The target is a type II toxin-antitoxin system RelE/ParE family toxin from a Deltaproteobacteria bacterium.

Target sequence: MRRYVLGPHFVRDFRALEALMSPADMETFDALLAAIVRDPESPQRVPSFYDPIRPSWLRRADPFLVHYAFNAERDEVAFLNLFRRR

Starting nanobody, numbered sequentially along the chain: EVQLAESGGGLVEPGGSLRLSCAASGRLSLLDNYGWGRQAPGKQRELVATIELFSLTSYVDSVKGRFTISRDNAKNTVYLQMNSLKPEDTAVYYCNAVRVTDGGLSYESWGQGTQVTVSS

Computed backbone of the complex, before any changes:
């Protein structure tokens, strides 16, 4: 499996949201993260404008939106932020 | 933190099977690592199986192919299926949870343990 790291804001975002997650939410979230790690250059990703110098991306599986970066040289995904729309 | 309670231990013949259960007092968390450790008399506790994000599992070589860790988020339970048991598997088995943090801090919890005895 490709390397990944959990950024400090991502961990904080998750901990703030985890009490509200149903088991189905947990399955959706786990599957979204796995999809990002499996294919970080998926055409389903959308550019993020968080940092104009360092490219980053968004992937969505309702109700979750995940902000991440991919370092191709290290073959590593960095999870940066997590948002929930409901 | 998560409180953990093990069950399913017992006495079994070599070659037999047991399934251990670890009930969490709250919800299982996707970013926490769960596992099973064991401690035989006169030995240090060793972590023998872990499960983390994406249901990624790791095993020590001595149990690979014989033990399977799994989790059921709806039941807030972690399992250890132990097959082809050997006398050297005799130990107290402990459920383990580790909260992964970005600051290098880890909060580790262990259950009370359940005895597994494999006797010839």
């Amino acid at each position: 499996m490709r390397r990944y790291v959990l950024g400090p804001h991502f961990v904080r975002d998750f901990r703030a949201l985890e009490a509200l997650m149903s088991p189905a939410d947990m399955e959706t979230f786990d599957a979204l993260l796995a999809a990002i790690v499996r294919d970080p250059e998926s055409p389903q990703r959308v550019p993020s404008f968080y940092d104009p110098i360092r490219p980053s991306w968004l992937r969505r599986a309702d109700p979750f939106l995940v902000h991440y970066a991919f370092n191709a040289e290290r073959d590593e995904v960095a999870f940066l932020n997590l948002f929930r729309r409901r | 933190e998560v409180q953990l309670a093990e069950s399913g231990g017992g006495l079994v013949e070599p070659g037999g099977s047991l399934r251990l259960s670890c009930a969490a007092s709250g919800r299982l968390s996707l970013l926490d690592n769960y596992g099973w450790g064991r401690q035989a008399p006169g030995k240090q506790r060793e972590l023998v199986a872990t499960i983390e994000l994406f249901s990624l599992t790791s095993y020590v070589d001595s149990v690979k192919g014989r033990f399977t860790i799994s989790r059921d988020n709806a039941k807030n339970t972690v399992y250890l299926q132990m097959n082809s048991l050997k006398p050297e598997d005799t130990a107290v088995y402990y459920c383990n949870a580790v909260r992964v943090t970005d600051g290098g801090l880890s909060y580790e919890s262990w259950g009370q343990g359940t005895q597994v005895t494999v006797s010839s």

All structures and binding effects described here are computed rather than measured.

Design 1 introduces L31Y+D102L into the nanobody, and predicted affinity decreases sharply. In the starting baseline, CDR1 residue L31 lies against target L6 and F14, while D102 in CDR3 grazes target P8 and R12. The variant cannot be placed reliably on the target. Tyrosine may be too large or polar for the leucine's site, although its effect cannot be separated from that of D102L.

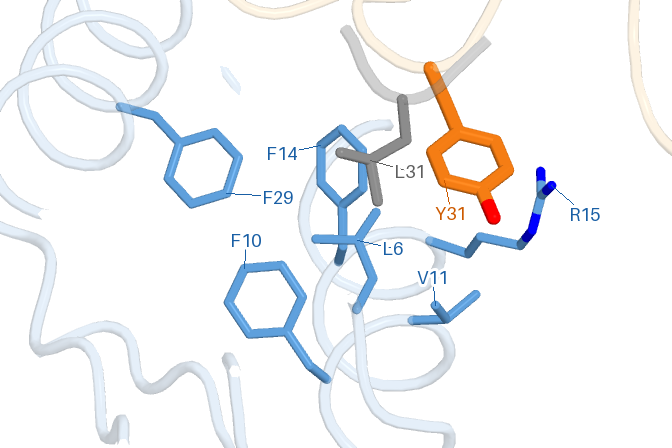
L31Y, with the old side chain in gray, the new one in orange and target residues, including L6 and F14, in blue. Dashes in these pictures mark polar contacts in a single prediction; a bond that most other predictions lack is treated as absent in the text.

Design 2, S29A+L30F, is predicted to bind much worse. In CDR1, S29 hydrogen-bonds to target R15 and E18, and L30 rests against target F14, M26 and F29. Alanine lacks the serine hydroxyl, and phenylalanine could crowd the hydrophobic patch, but no dependable complex is available to show either effect.

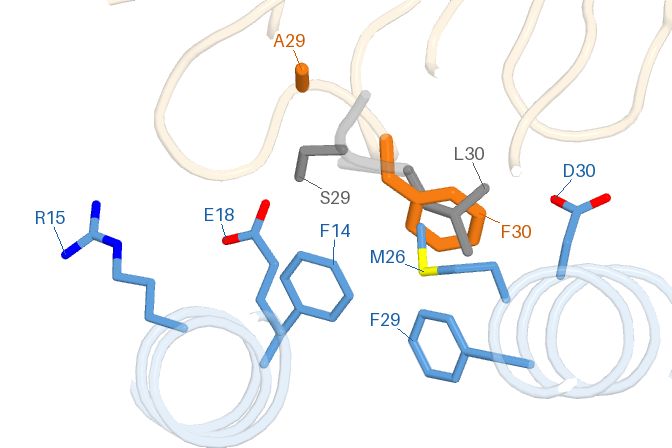
S29A+L30F beside target F14, R15, E18, M26 and F29.

With L56P+R99G+D102V, design 3 shows a large decrease in predicted affinity. Baseline L56 in CDR2 contacts target M1, and R99 in CDR3 forms a salt bridge with target E18 while lying against the like-charged R15. The new binding geometry is uncertain. Glycine cannot keep that bridge, and both glycine and proline could alter loop conformation.

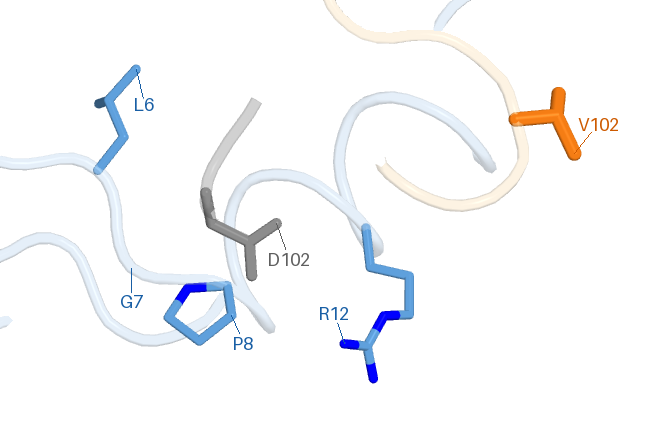
D102V, superposed on the baseline pose, near target P8 and R12.

Design 4 combines S29N+L30F+L53M and is predicted to bind far worse. Besides altering the CDR1 contact residues 29 and 30, it replaces a CDR2 leucine that meets target Y4 and L33. No convincing pose emerges. The recurrence of L30F suggests that an aromatic ring fits poorly there, though neither design isolates it.

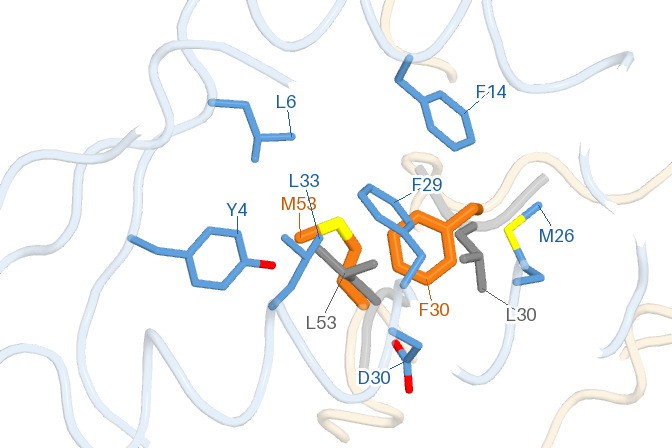
L30F+L53M with target Y4, F14, M26, F29 and L33.

In design 5, R27Y+F54H greatly decreases predicted affinity. Baseline R27 in CDR1 hydrogen-bonds to the target backbone at E18, A19 and M21, while F54 in CDR2 sits among target M1, Y4, L33, A34 and V37. The new contacts cannot be assigned, but tyrosine lacks arginine's several hydrogen-bond donors, and the more polar histidine may suit this hydrophobic surface poorly.

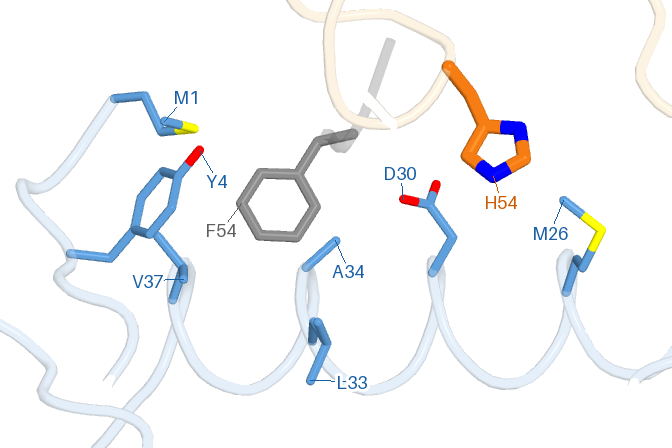
F54H, superposed on the baseline pose, among target M1, Y4, L33, A34 and V37.

Design 6 carries L28G+D32G+F54Y and is also predicted to bind much worse. In CDR1, it removes the D32 salt bridge to target R15 and the marginal contact of L28 with target M26. Two glycines may loosen the loop, and F54Y adds a hydroxyl at a largely nonpolar site. Without a reliable pose, these explanations remain tentative.

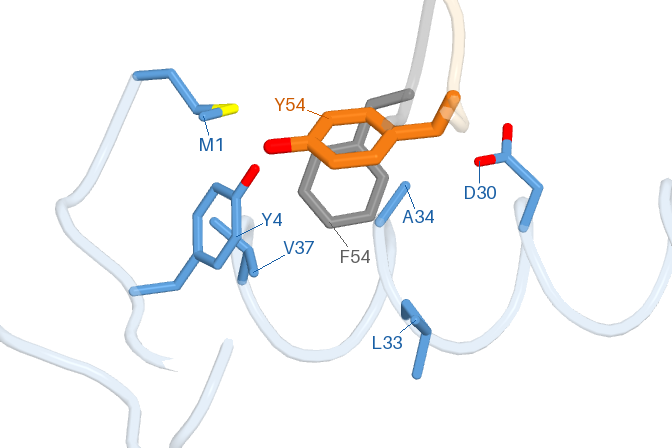
F54Y, superposed on the baseline pose, with target Y4, D30, L33 and V37.

For design 7, R99L+L105R, predicted affinity decreases. L99 keeps neither of the arginine's contacts with target R15 and E18, and CDR3 position 105 has no persistent contact before or after. The pose shifts: binder E52 settles against target M1 and Y4, and F54 against target D30, but R27 loses its hydrogen bonds to the target backbone. The added packing apparently does not offset the lost polar interactions.

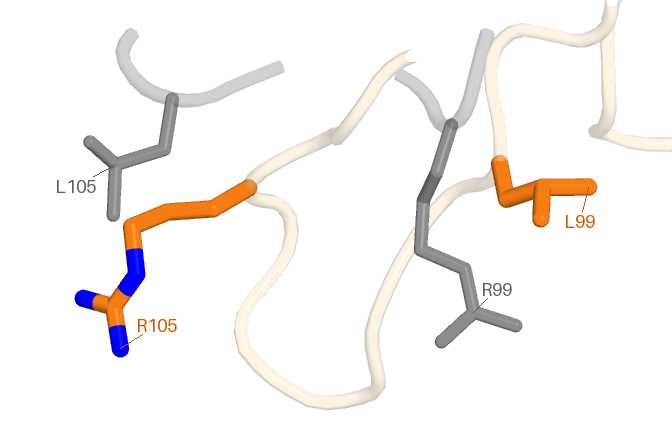
R99L+L105R, with the baseline binder superposed on the new pose and no target residue close enough to draw.

Design 8, S29D+L31A, is predicted to bind worse than the baseline. The nanobody adopts a different pose, in which D29 lacks the serine's hydrogen bonds to target R15 and E18, and A31 meets target P8 instead of L6 and F14. Aspartate could be repelled by target E18, and alanine may be too small to anchor the original arrangement.

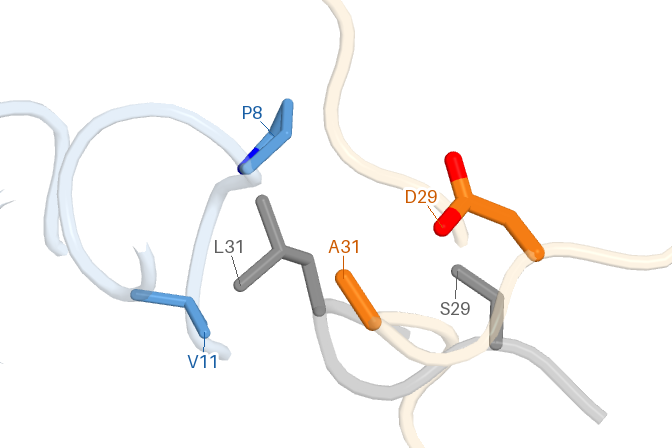
S29D+L31A, with the baseline binder superposed on the new pose and target P8 and V11 shown.

The substitutions in design 9 are L31I+D32E, and predicted affinity falls steeply. Both preserve chemical class, yet the complex is no longer well defined. Isoleucine branches closer to the backbone and glutamate is longer than aspartate, so the fit against target L6 and F14, the salt bridge to target R15, or both may depend on precise geometry.

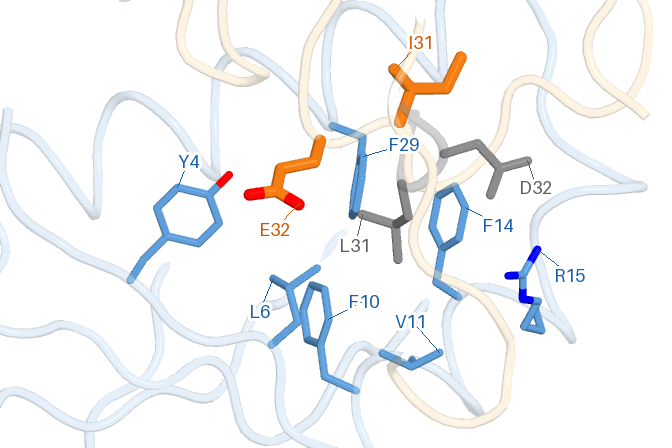
L31I+D32E beside target L6, F10, F14 and R15.

Design 10 pairs F54Y+D102Q and is predicted to bind far worse. Its placement is unreliable, as in design 6, which shares F54Y. Because D102 is peripheral while F54 is surrounded by target M1, Y4, L33, A34 and V37, the added hydroxyl is a plausible, though unproven, cause.

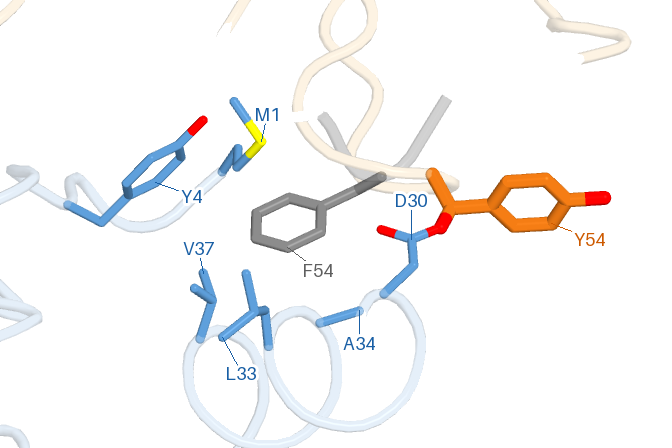
F54Y among target M1, Y4, L33, A34 and V37.

With S55G+V100P+G103N, design 11 increases predicted affinity and becomes the baseline. In CDR3, V100 only brushes target V11 and R15, whereas P100 contacts target L6 and hydrogen-bonds through its backbone to R15. N103 gains a light contact with target P8, and CDR2 position 55 remains without a stable partner. Proline may hold the loop in a favorable shape, although the substitutions are not tested separately. The gain comes despite lost hydrogen bonds from R27 to target A19 and from the F54 backbone to target D30, and a lost contact between framework N73 and target M26.

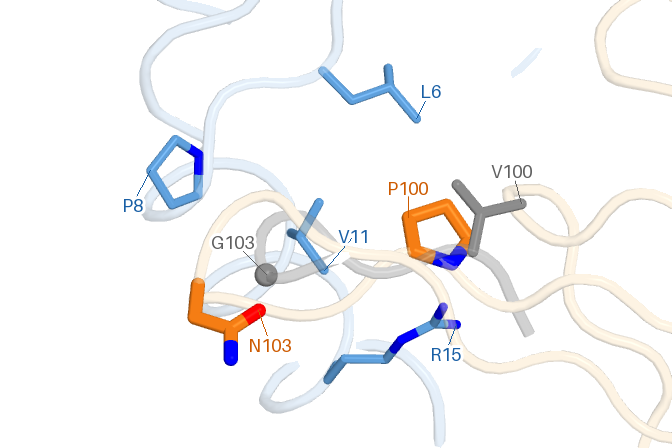
V100P+G103N with target L6, P8, V11 and R15.

Design 12 adds D102G+S106R and is predicted to bind better, so both substitutions are carried forward. D102, which in the baseline now leans on target R12, gives way to a glycine that skims target P8, V11 and R12. CDR3 position 106 makes no lasting contact with either side chain, and L30 loses its packing against target F14. These contacts do not explain the improvement.

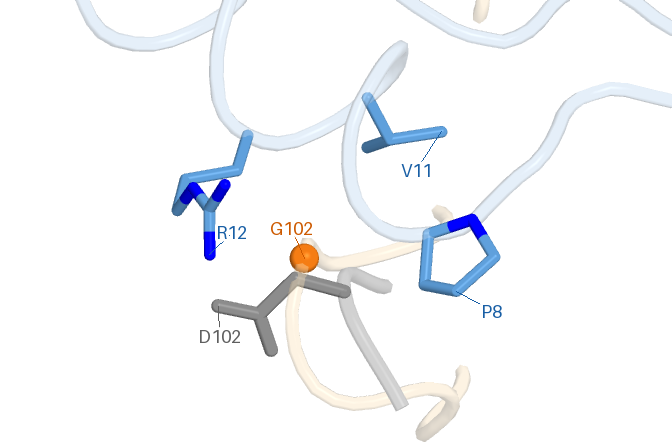
D102G near target P8, V11 and R12.

In design 13, R27N+G102Q produces a large decrease in predicted affinity. Both baseline residues make only light contacts, R27 with target E18, A19, M21 and M26, and G102 with target P8, V11 and R12. The variant has no trustworthy pose. Arginine's reach or glycine's compactness may matter more than those contacts suggest.

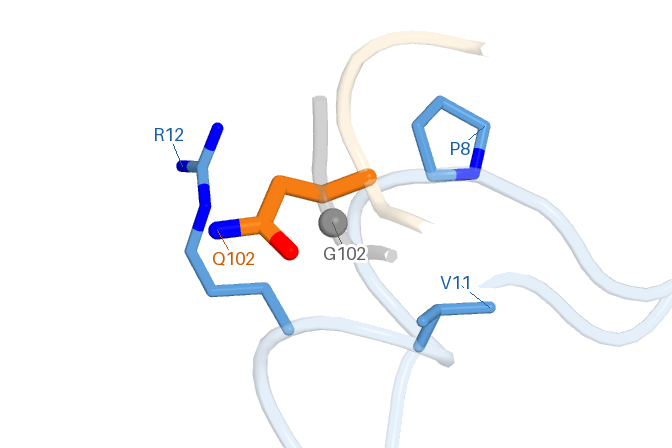
G102Q beside target P8, V11 and R12.

Design 14, R27Y+E52Q+T101Y, is predicted to bind much worse. Baseline E52 in CDR2 hydrogen-bonds to target Y4, and T101 in CDR3 just reaches target V11. Glutamine could weaken that bond, and either tyrosine could be hard to accommodate, but the new interface is too uncertain to distinguish these possibilities.

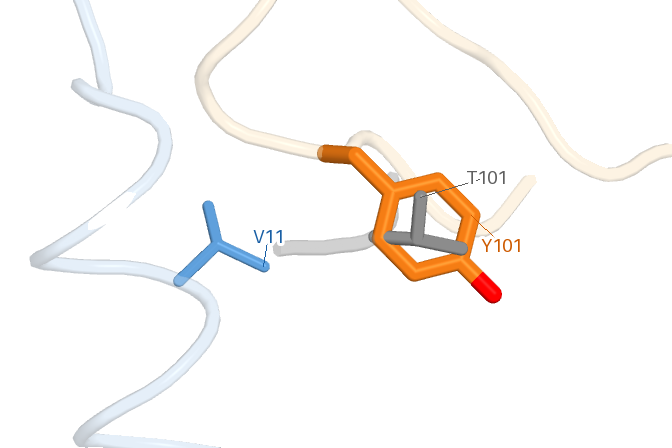
T101Y, superposed on the baseline pose, near target V11.

For design 15, N33T+L105S, predicted affinity increases, and this becomes the baseline. Neither position 33 in CDR1 nor position 105 in CDR3 engages the target consistently, before or after substitution. An indirect effect on loop conformation is possible, but the contacts offer no explanation.

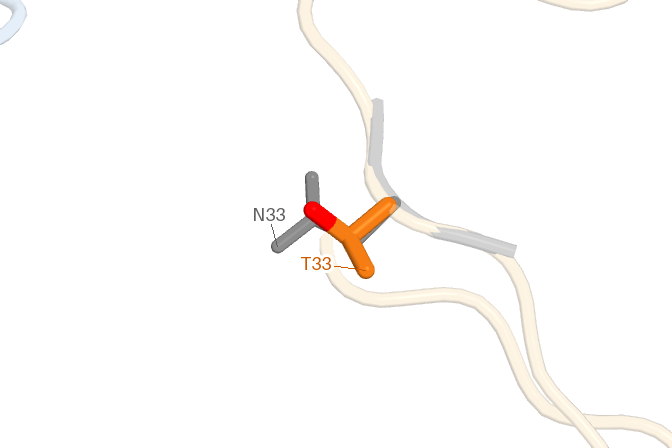
N33T, with no target residue close enough to draw.

Design 16 introduces L31I+F54V, and predicted affinity drops sharply. Baseline L31 fits against target L6, F10 and F14, and F54 still occupies the patch around target Y4 and L33. No well-supported complex results. Both replacements are hydrophobic but β-branched, and valine is much smaller than phenylalanine, suggesting that hydrophobicity alone is insufficient at one or both sites.

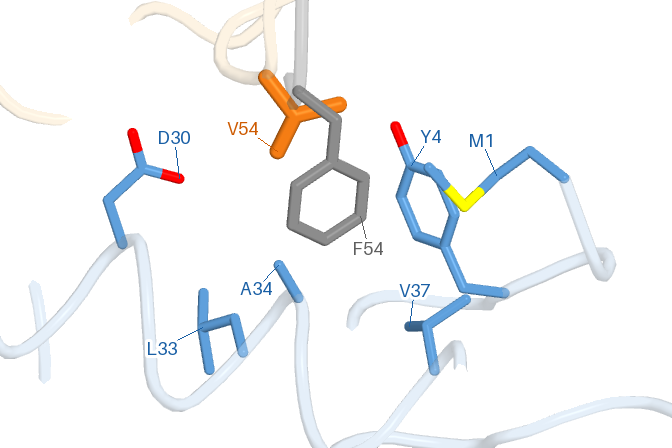
F54V, superposed on the baseline pose, among target M1, Y4, L33, A34 and V37.

With R99P+G102S, design 17 is predicted to bind far worse. P99 keeps only a glancing contact with target R15, and S102 grazes only target P8. Binder P100 loses its backbone hydrogen bond to R15, although it gains packing with target L6, as L30 does with target F14. Consecutive prolines may distort CDR3 enough to outweigh any relief of repulsion between the two arginines.

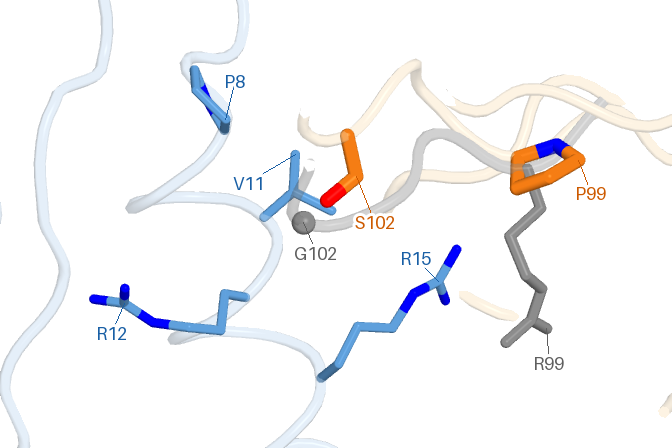
R99P+G102S with target P8, V11, R12 and R15.

In design 18, L30A+R99V decreases predicted affinity. The close fit of L30 against target M26, F29 and D30 gives way to faint contacts from alanine, and V99 scarcely reaches target R15. Binder L31 picks up contacts with target V11 and F29, which appear insufficient to compensate for the two shorter side chains.

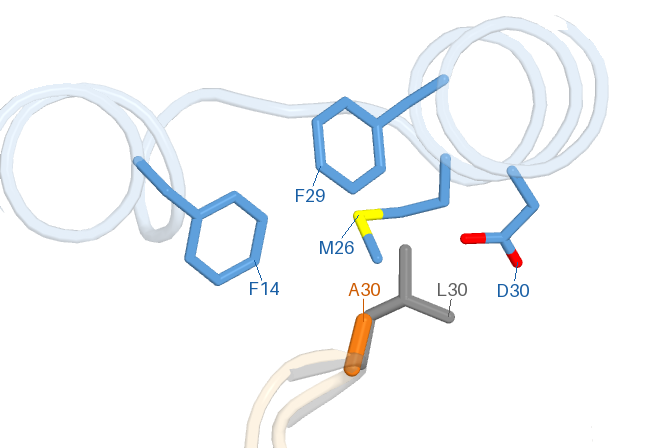
L30A beside target F14, M26, F29 and D30.

Design 19, E52Y+L53A, is predicted to bind much worse. In the baseline, E52 hydrogen-bonds to target Y4 while L53 lies against it, and both replacements retain only marginal contact. Binder L30 also exchanges its contact with target D30 for one with F14. A loosened hold on Y4 is the likely cause, with the share of each substitution unresolved.

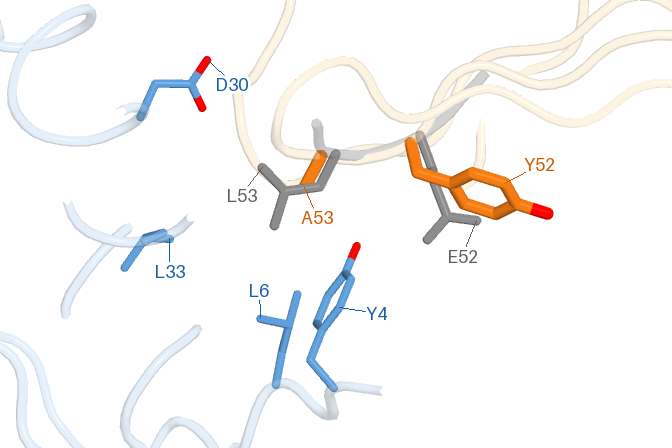
E52Y+L53A with target Y4, L6, D30 and L33.

Design 15 is the best overall. It carries N33T+S55G+V100P+D102G+G103N+L105S+S106R, has a confidently modelled interface, and is predicted to bind much better than the starting nanobody.

Final sequence: EVQLAESGGGLVEPGGSLRLSCAASGRLSLLDTYGWGRQAPGKQRELVATIELFGLTSYVDSVKGRFTISRDNAKNTVYLQMNSLKPEDTAVYYCNAVRPTGNGSRYESWGQGTQVTVSS

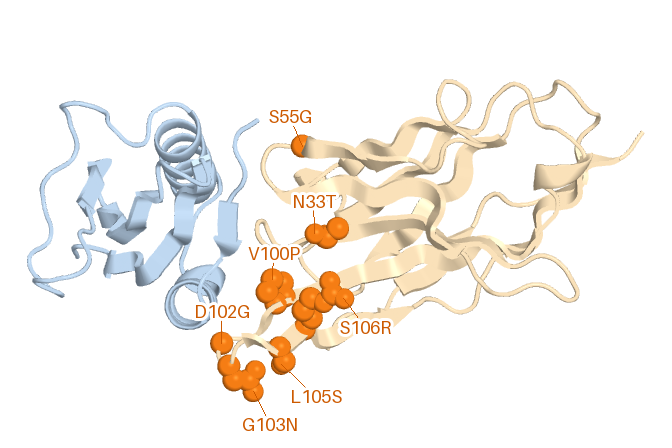
The final complex, with the target in pale blue, the binder in pale orange and side chains that differ from the start as orange spheres.

The predictions favor a binder that preserves the hydrophobic contacts of CDR1 and CDR2: leucine at 30 against target M26 and F29, leucine at 31 against target L6, F10 and F14, and phenylalanine at 54 among target M1, Y4, L33, A34 and V37. Leucines at 53 and 56 add contacts with target Y4 and M1, respectively. Around these, the favored polar residues are R27 for the target backbone at E18 and M21, S29 for target R15 and E18, D32 for a salt bridge to target R15, and E52 for target Y4. In CDR3, they favor keeping R99 alongside target R15 despite the shared charge, with P100 contacting target V11 and offering its backbone to R15.

The predicted gains come from positions that begin with little or no target contact. Designs that shrink or reshape the hydrophobic anchors, put aromatic rings at 30 or 31, make 54 more polar, or replace R27 or R99 are all disfavored. Because every design changes several residues together, these preferences are better supported for the combinations than for any single substitution.